The target was a cystatin domain-containing protein from Phytophthora.

Target sequence: MASPGLINWERLSGHRDEDAFEVVNDGISVLQEGNYQINVDLHHSQPRQSYNVVFKVWHHKTLLAQCSRPLRTKKAISLSLLEMRCQLPALTKLRVEFLAPGFAFHESRIVLRLLQ

Starting nanobody binder, numbered sequentially along the chain: EVQLLESGGGLVQAGDSLRLSCAASGRTSRILAMGWFRQAPGKEREFVAAISGSGGSTYYADSVKGRFTISRDNAKNTVYLQMNSLKPEDTAIYYCAAALGFVANLKLLPSDIDYWGQGTQVTVSS

Structure prediction before any mutation:
Amino acid sequence: MASPGLINWERLSGHRDEDAFEVVNDGISVLQEGNYQINVDLHHSQPRQSYNVVFKVWHHKTLLAQCSRPLRTKKAISLSLLEMRCQLPALTKLRVEFLAPGFAFHESRIVLRLLQ
Amino acid sequence: EVQLLESGGGLVQAGDSLRLSCAASGRTSRILAMGWFRQAPGKEREFVAAISGSGGSTYYADSVKGRFTISRDNAKNTVYLQMNSLKPEDTAIYYCAAALGFVANLKLLPSDIDYWGQGTQVTVSS
Repeated sequence: MASPGLINWERLSGHRDEDAFEVVNDGISVLQEGNYQINVDLHHSQPRQSYNVVFKVWHHKTLLAQCSRPLRTKKAISLSLLEMRCQLPALTKLRVEFLAPGFAFHESRIVLRLLQ
Repeated sequence: EVQLLESGGGLVQAGDSLRLSCAASGRTSRILAMGWFRQAPGKEREFVAAISGSGGSTYYADSVKGRFTISRDNAKNTVYLQMNSLKPEDTAIYYCAAALGFVANLKLLPSDIDYWGQGTQVTVSS
């Protein structure tokens, strides 16, 4: 589980190394350059205080996209989704910053697909 | 293109063990995850277990943890599902699945799957 701040994918997902991707502490390293589809499915506690954004997706210091409100909330569990496509250089470290009050749950996912 | 061929299904009694195999052929070098889903009559296809392309990481549905083990023989491009302590609730068609996308926690959804096998029936009688 994670509090507001950078999502620690190592804690949520464990270490995972593949030819083109590594799960590293607070991010995912994308080793191969290319055009990618990125999906973030954040399962988190319902925010109980005001907020402007749920989460942001970063490449280094560049904001790639953000999710400003949950798609739905049921029984105090919120689901917030983001789908985007972008060209990423080699050795990109993607990070997801959770900014709403609350906690992210282990059901949360990040999915990366290299597009043709 | 990738082809997936399952084998090992059958009829067994509660408490028995069964081992499923899935041989992958074709352009297998880009597979980043393989796994198993199952579908009982009248229900949606549900995730069972996944293994990374390298074999270094695994993930299991809560309903099978401790009873099922997924493993991989990279030389044969074959993934196995060892199913122990089988229950009638495990009765389903089991589908081998392969994904070309990277799913960080290996919790695969059907929408993540690029290739499916034909399925093999597992029936567990009481």

All structures and binding effects described here were computed, not measured, and may be mistaken.

## Step 1: L32I, S57P, L106M

The binder edits L32I, S57P and L106M were strongly disfavored by the calculation. In the starting design, Leu32 lay against target Phe21, Ser57 hydrogen-bonded to the backbone of target His15, and all three original residues contacted target Arg16. The variant could not be placed reliably, so the responsible edit was unknown. The starting design remained the incumbent, the best so far.

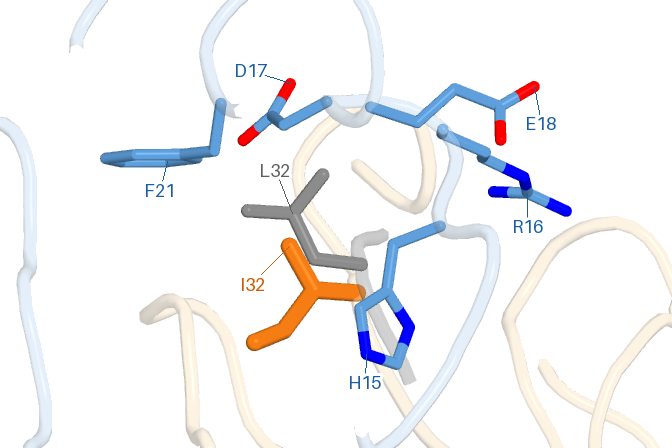
L32I near target Arg16 and Phe21, with the old side chain in gray, the new one in orange and target residues in blue. Each close-up shows one of several predicted models, with close polar atoms joined by dashes; only those that persist from model to model count as bonds in the text.

## Step 2: L32H, S57L, G101D

Together, L32H, S57L and G101D were expected to hurt badly. No dependable binding geometry emerged. Leucine lacks the hydroxyl with which binder Ser57 had bonded to target His15, and histidine is a more polar partner for target Phe21. Either might have mattered, as might the new charge at binder position 101.

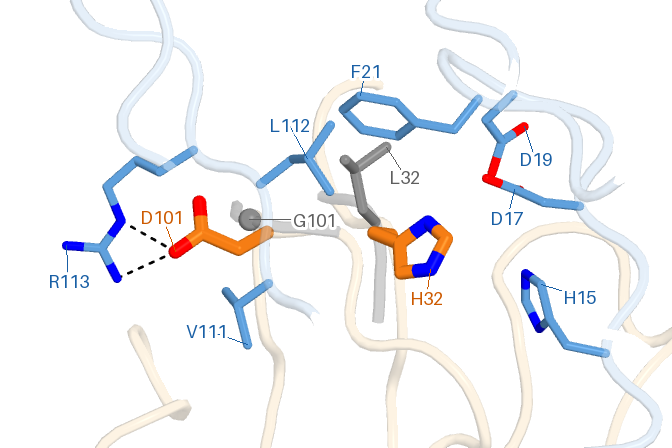
G101D and L32H, with target Phe21, Leu112 and Arg113.

## Step 3: G101D, F102D, N105L

With G101D, F102D and N105L, the modelled interaction became much weaker. Phe102, in the binder's CDR3 loop, had nestled among target residues including Phe21, Val23, Ile28 and Leu112. Burying a carboxylate in such nonpolar surroundings would probably be costly, though three simultaneous edits and an uncertain structure left that an inference.

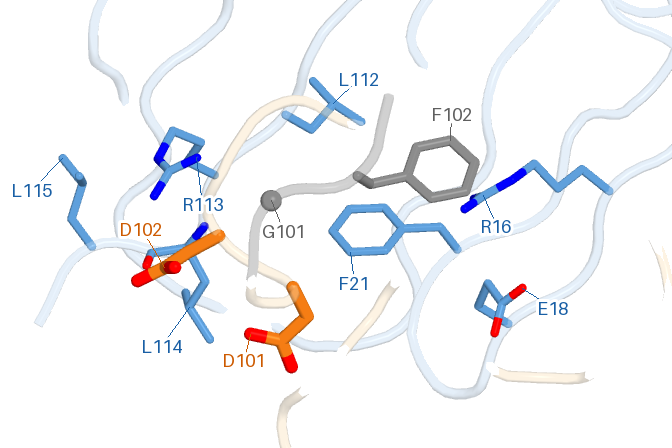
F102D and G101D laid onto the earlier design's pose, near target Phe21, Leu112 and Arg113.

## Step 4: G101V, A104V

With G101V and A104V, the modelled interaction became much stronger. Binder Gly101 had only grazed the target, whereas Val101 rested against target Val111 and Arg113. Binder Ala104 had offered a backbone hydrogen bond to target Ile110. Val104 kept it, added a backbone hydrogen bond with target Arg16, and fitted among target Trp9, Ser13, Ile28, Arg109 and Ile110.

Binder Leu32 lost its bond to target Arg16, and binder Phe102 its contact with target Ile28. The valines plausibly repaid those losses by covering nonpolar surface that the smaller residues could not reach, although their shares could not be separated. This variant became the incumbent.

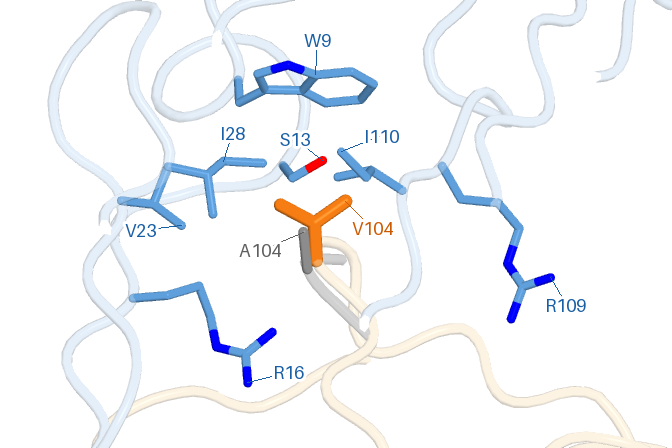
A104V among target Trp9, Ser13, Ile28 and Ile110.

## Step 5: V101L, V104L, L109E

The calculation heavily disfavored V101L, V104L and L109E. It gave no trustworthy arrangement of the two chains. The longer leucines may have fitted poorly where the valines had sat, and any attraction between the new glutamate and target Arg109 did not rescue the combination.

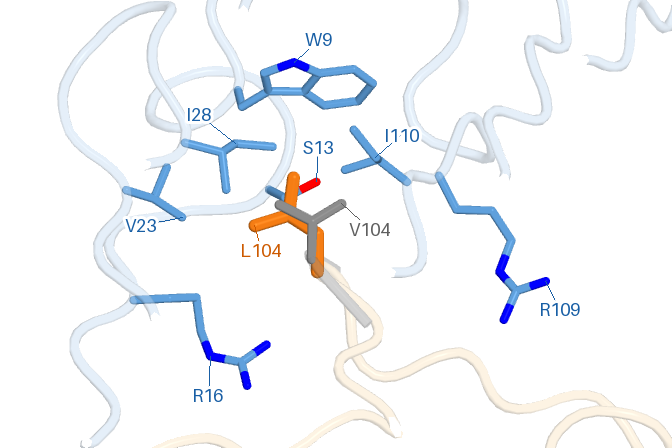
V104L with target Trp9, Val23, Ile28 and Ile110.

## Step 6: G53S, L109Y

G53S and L109Y were expected to hurt considerably. Binder Tyr109 lay against target Arg109, as leucine had, while binder Ser53 only brushed target Asp17 and Asp19. Despite added contacts in CDR3, binder Ser54 and Ser57 lost their hydrogen bonds to target Glu18 and His15, and binder Leu32 left target Phe21. The pattern suggested a disturbance around CDR2, the loop carrying position 53.

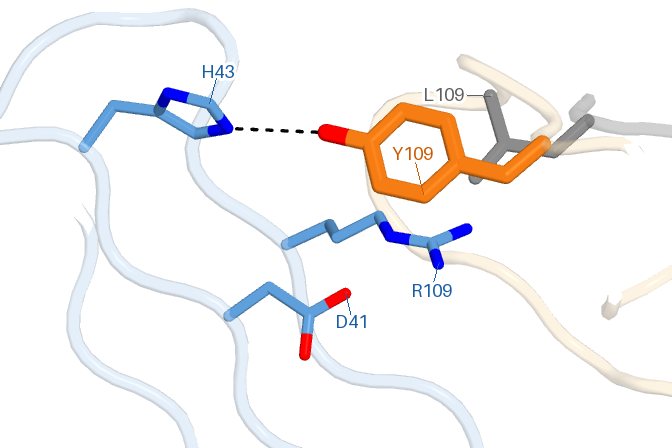
L109Y beside target Asp41, His43 and Arg109.

## Step 7: V104L, D112E

The pair V104L and D112E weakened the modelled interaction. Binder Glu112 preserved the salt bridge to target Arg109. Binder Leu104 reached target Val23 but gave up target Ile28 and Arg109, and its loop neighbors Val101, Phe102 and Asn105 also lost contacts. Each edit added just one carbon, yet together they appeared to shift a closely fitted loop.

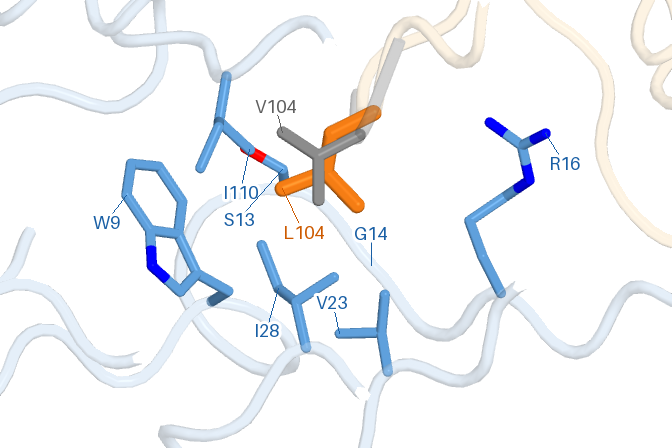
V104L amid target Trp9, Ser13, Val23 and Ile110.

## Step 8: V104I, L109W, D112L

Combining V104I, L109W and D112L was sharply disfavored by the calculation. The complex was too uncertain for new contacts to be read. Leucine could not reproduce the salt bridge from binder Asp112 to target Arg109, and the extra bulk at the other two positions may have added to the cost.

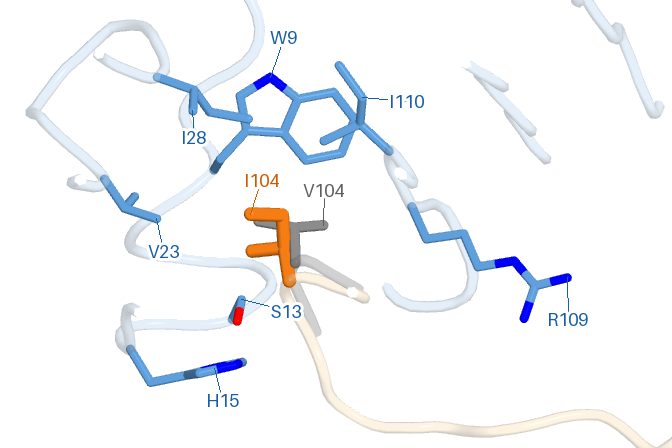
V104I near target Trp9, Ile28 and Ile110.

## Step 9: A99T, L109Y

A99T and L109Y left the modelled interaction essentially unchanged. Neither alanine nor threonine at binder position 99 engaged the target steadily, and tyrosine again took over leucine's contact with target Arg109. Binder Phe102 lost touch with target Val23, and binder Val104 lost its bond to target Arg16. The incumbent stayed, but the apparent tolerance of tyrosine cast suspicion on G53S in step 6.

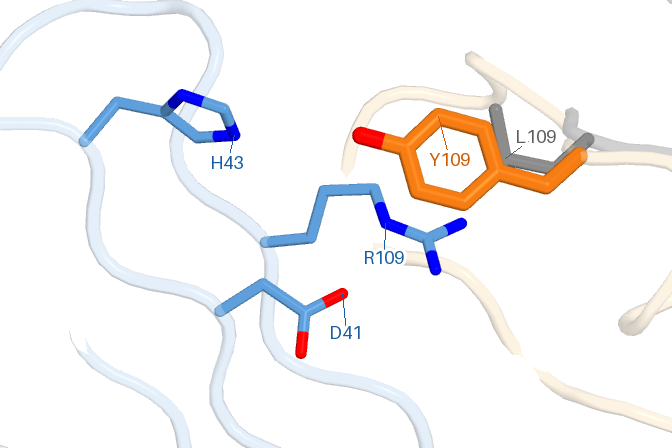
L109Y with target Arg109, His43 and Asp41.

## Step 10: F102Y, V104A, L109T

For F102Y, V104A and L109T, the modelled interaction was far weaker. The binder found no well-defined position. Returning to alanine removed the branches with which binder Val104 had reached target Trp9 and Ile28, while tyrosine brought a hydroxyl to the largely nonpolar site of binder Phe102. Both were plausible liabilities.

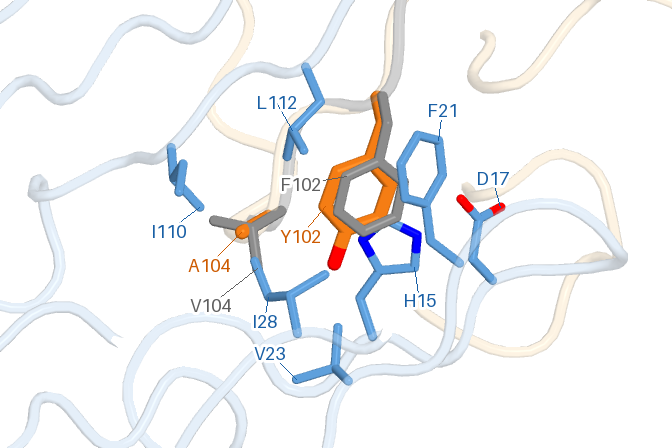
F102Y and V104A, with target Phe21, Val23, Ile28 and Ile110.

## Step 11: V101Q, V104F, L109R

The edits V101Q, V104F and L109R were expected to hurt severely. Without a credible structure, only chemical reasoning was available. Phenylalanine might have overfilled the space occupied by binder Val104, glutamine was a polar substitute beside target Val111, and the new arginine risked repulsion from target Arg109.

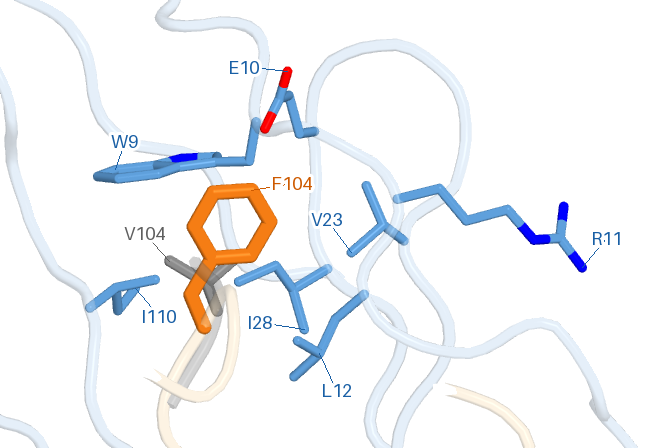
V104F near target Trp9, Val23, Ile28 and Ile110.

## Step 12: V103F, L109E

V103F with L109E was strongly disfavored by the calculation. In the incumbent, binder Val103 touched target Val111 and made a backbone hydrogen bond with target Arg16; the variant's contacts could not be established. An aromatic ring may have been too large here, but L109E had also appeared in the disfavored step 5 and could equally have been responsible.

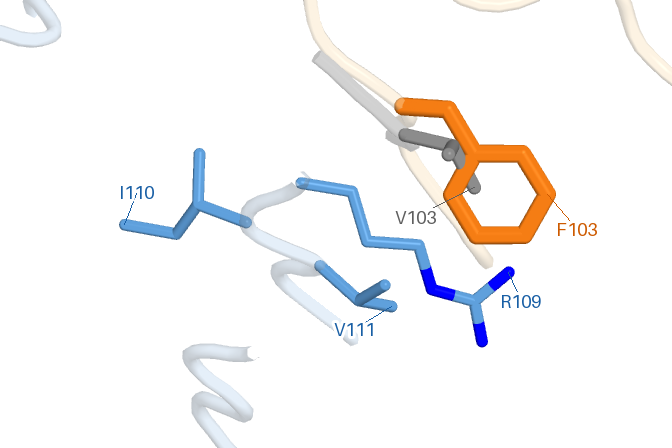
V103F alongside target Arg109, Ile110 and Val111.

## Step 13: L106A, L109I

After L106A and L109I, the modelled interaction weakened greatly. Isoleucine maintained the contact with target Arg109. Binder Leu106, however, had leaned on target Arg16, and alanine merely skimmed target His15. Binder Phe102 and Val103 also lost their contacts with that arginine, and binder Ser57 its bond to target His15. The leucine therefore seemed to help hold target Arg16 where other residues could use it.

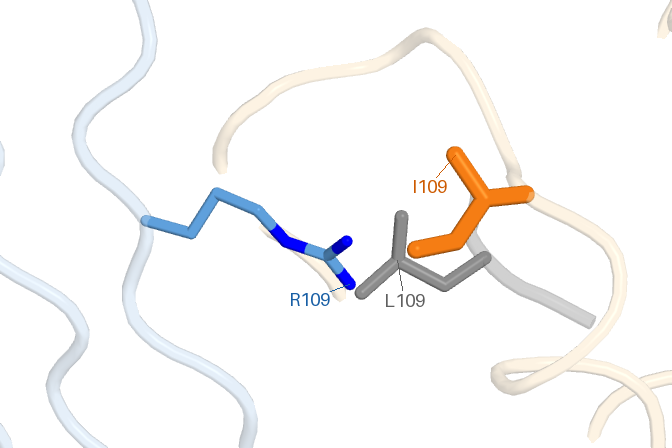
L109I next to target Arg109.

## Step 14: G53Q, L109Y, I113V

Together, G53Q, L109Y and I113V were expected to help. The contacts did not explain why. Binder Gln53, like glycine, scarcely reached target Glu18, binder Tyr109 retained the contact with target Arg109, and binder position 113 had no steady partner before or after. Binder Phe102 even lost its contact with target Glu18. All three edits were carried forward in the new incumbent.

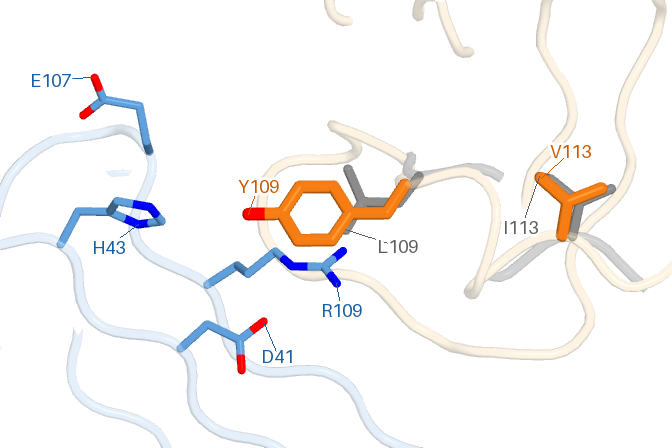
L109Y and I113V, with target Asp41, His43, Glu107 and Arg109.

## Step 15: S57G, N105Q, K107H

The calculation disfavored S57G, N105Q and K107H. Binder Gln105 engaged more than the loosely placed asparagine had, touching target Ser13 and bonding to the backbone of target His106. Binder His107 kept lysine's backbone hydrogen bond with target Arg109. However, glycine removed binder Ser57's bond to target His15, and binder Val104 drew away from target Ser13 and Arg109. These losses apparently outweighed the gains.

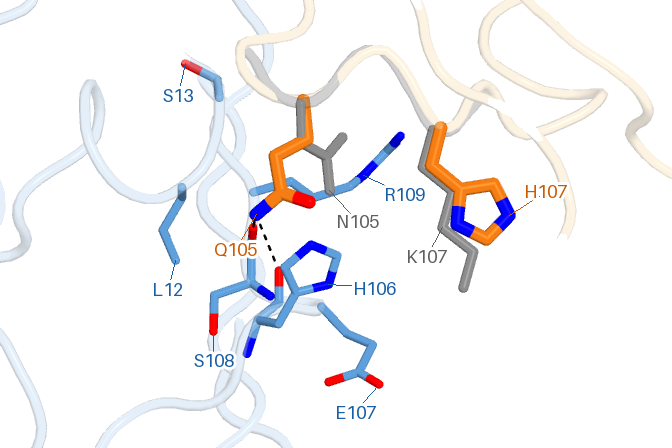
N105Q and K107H near target Ser13, His106 and Arg109.

## Step 16: S54T, F102H

S54T and F102H made the modelled interaction much weaker. No reliable complex was obtained. Histidine is smaller and more polar than phenylalanine, and probably suited target Phe21, Val23 and Leu112 less well. Threonine might also have disturbed the hydrogen bonding between binder Ser54 and target Glu18.

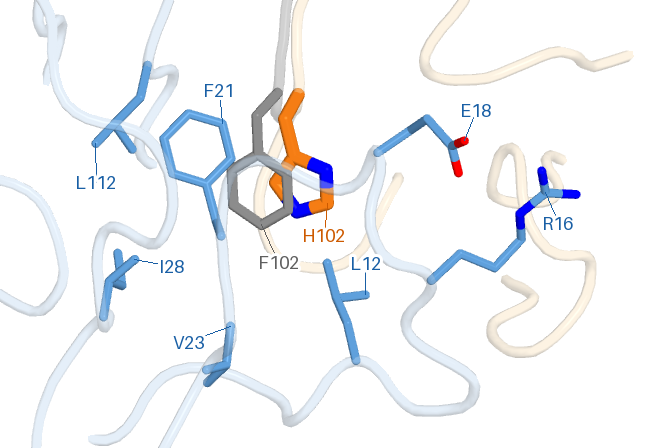
F102H among target Arg16, Phe21, Val23 and Leu112.

## Step 17: Y59F, V101A, K107V

Y59F, V101A and K107V were expected to make little difference. Binder Tyr59 had been peripheral, and phenylalanine made no lasting contact. Binder Ala101 still met target Arg113, though no longer target Val111, and binder Val107 kept the backbone bond with target Arg109. Binder Asp112 gained a backbone hydrogen bond with target Arg113, while binder Val103 parted from target Arg109. The incumbent was retained, but the tolerance of alanine hinted that A104V had mattered more than valine's branches at position 101.

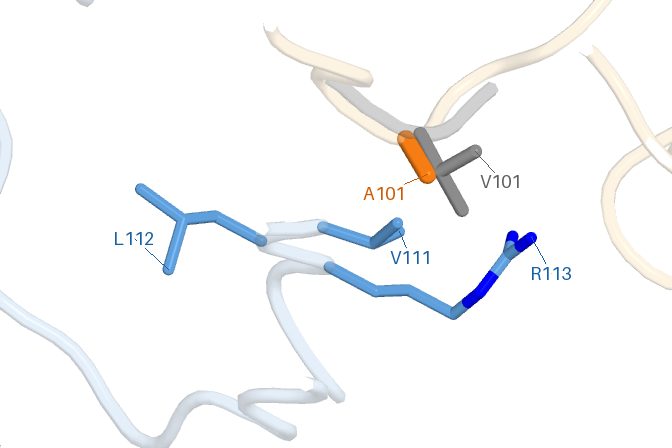
V101A beside target Val111, Leu112 and Arg113.

## What the predictions favored

The best design was the incumbent from step 14, carrying G53Q, G101V, A104V, L109Y and I113V. Its modelled interaction was far stronger than that of the starting design, and its interface was predicted with confidence.

Final sequence: EVQLLESGGGLVQAGDSLRLSCAASGRTSRILAMGWFRQAPGKEREFVAAISQSGGSTYYADSVKGRFTISRDNAKNTVYLQMNSLKPEDTAIYYCAAALVFVVNLKLYPSDVDYWGQGTQVTVSS

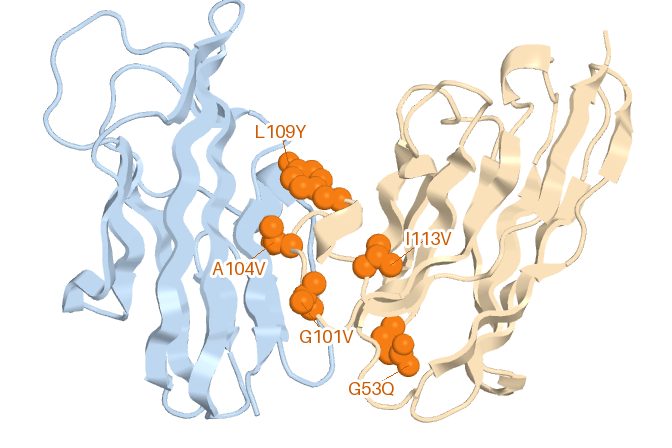
The whole final complex, with the target in pale blue, the binder in pale orange and side chains that differ from the start as orange spheres.

The predictions favored a CDR3 that paired its backbone with the target strand at Ile110 and Leu112 and covered the adjoining surface with well-sized nonpolar side chains. Its core was binder Phe102, against target Phe21, Val23 and Leu112, and binder Val104, against target Trp9 and Ile110. Around these, the favored binder had valine or alanine at 101, valine at 103 and leucine at 106, the last lying against target Arg16.

Polar contacts bordered this core. Binder Ser52 and Ser54 bonded to target Glu18, and binder Ser57 to target His15, while binder Asp112 and Asp114 formed salt bridges with target Arg109 and Arg113. Binder position 109 accepted leucine or tyrosine, and position 107, which bonded through its backbone, accepted lysine or valine.

The calculation disfavored binders with more polar residues at 102, anything larger than valine at 103 or 104, alanine at 106, a charge at 109, or the loss of Ser57 or Asp112. These edits always came with others, so each was a reason for caution rather than an isolated effect.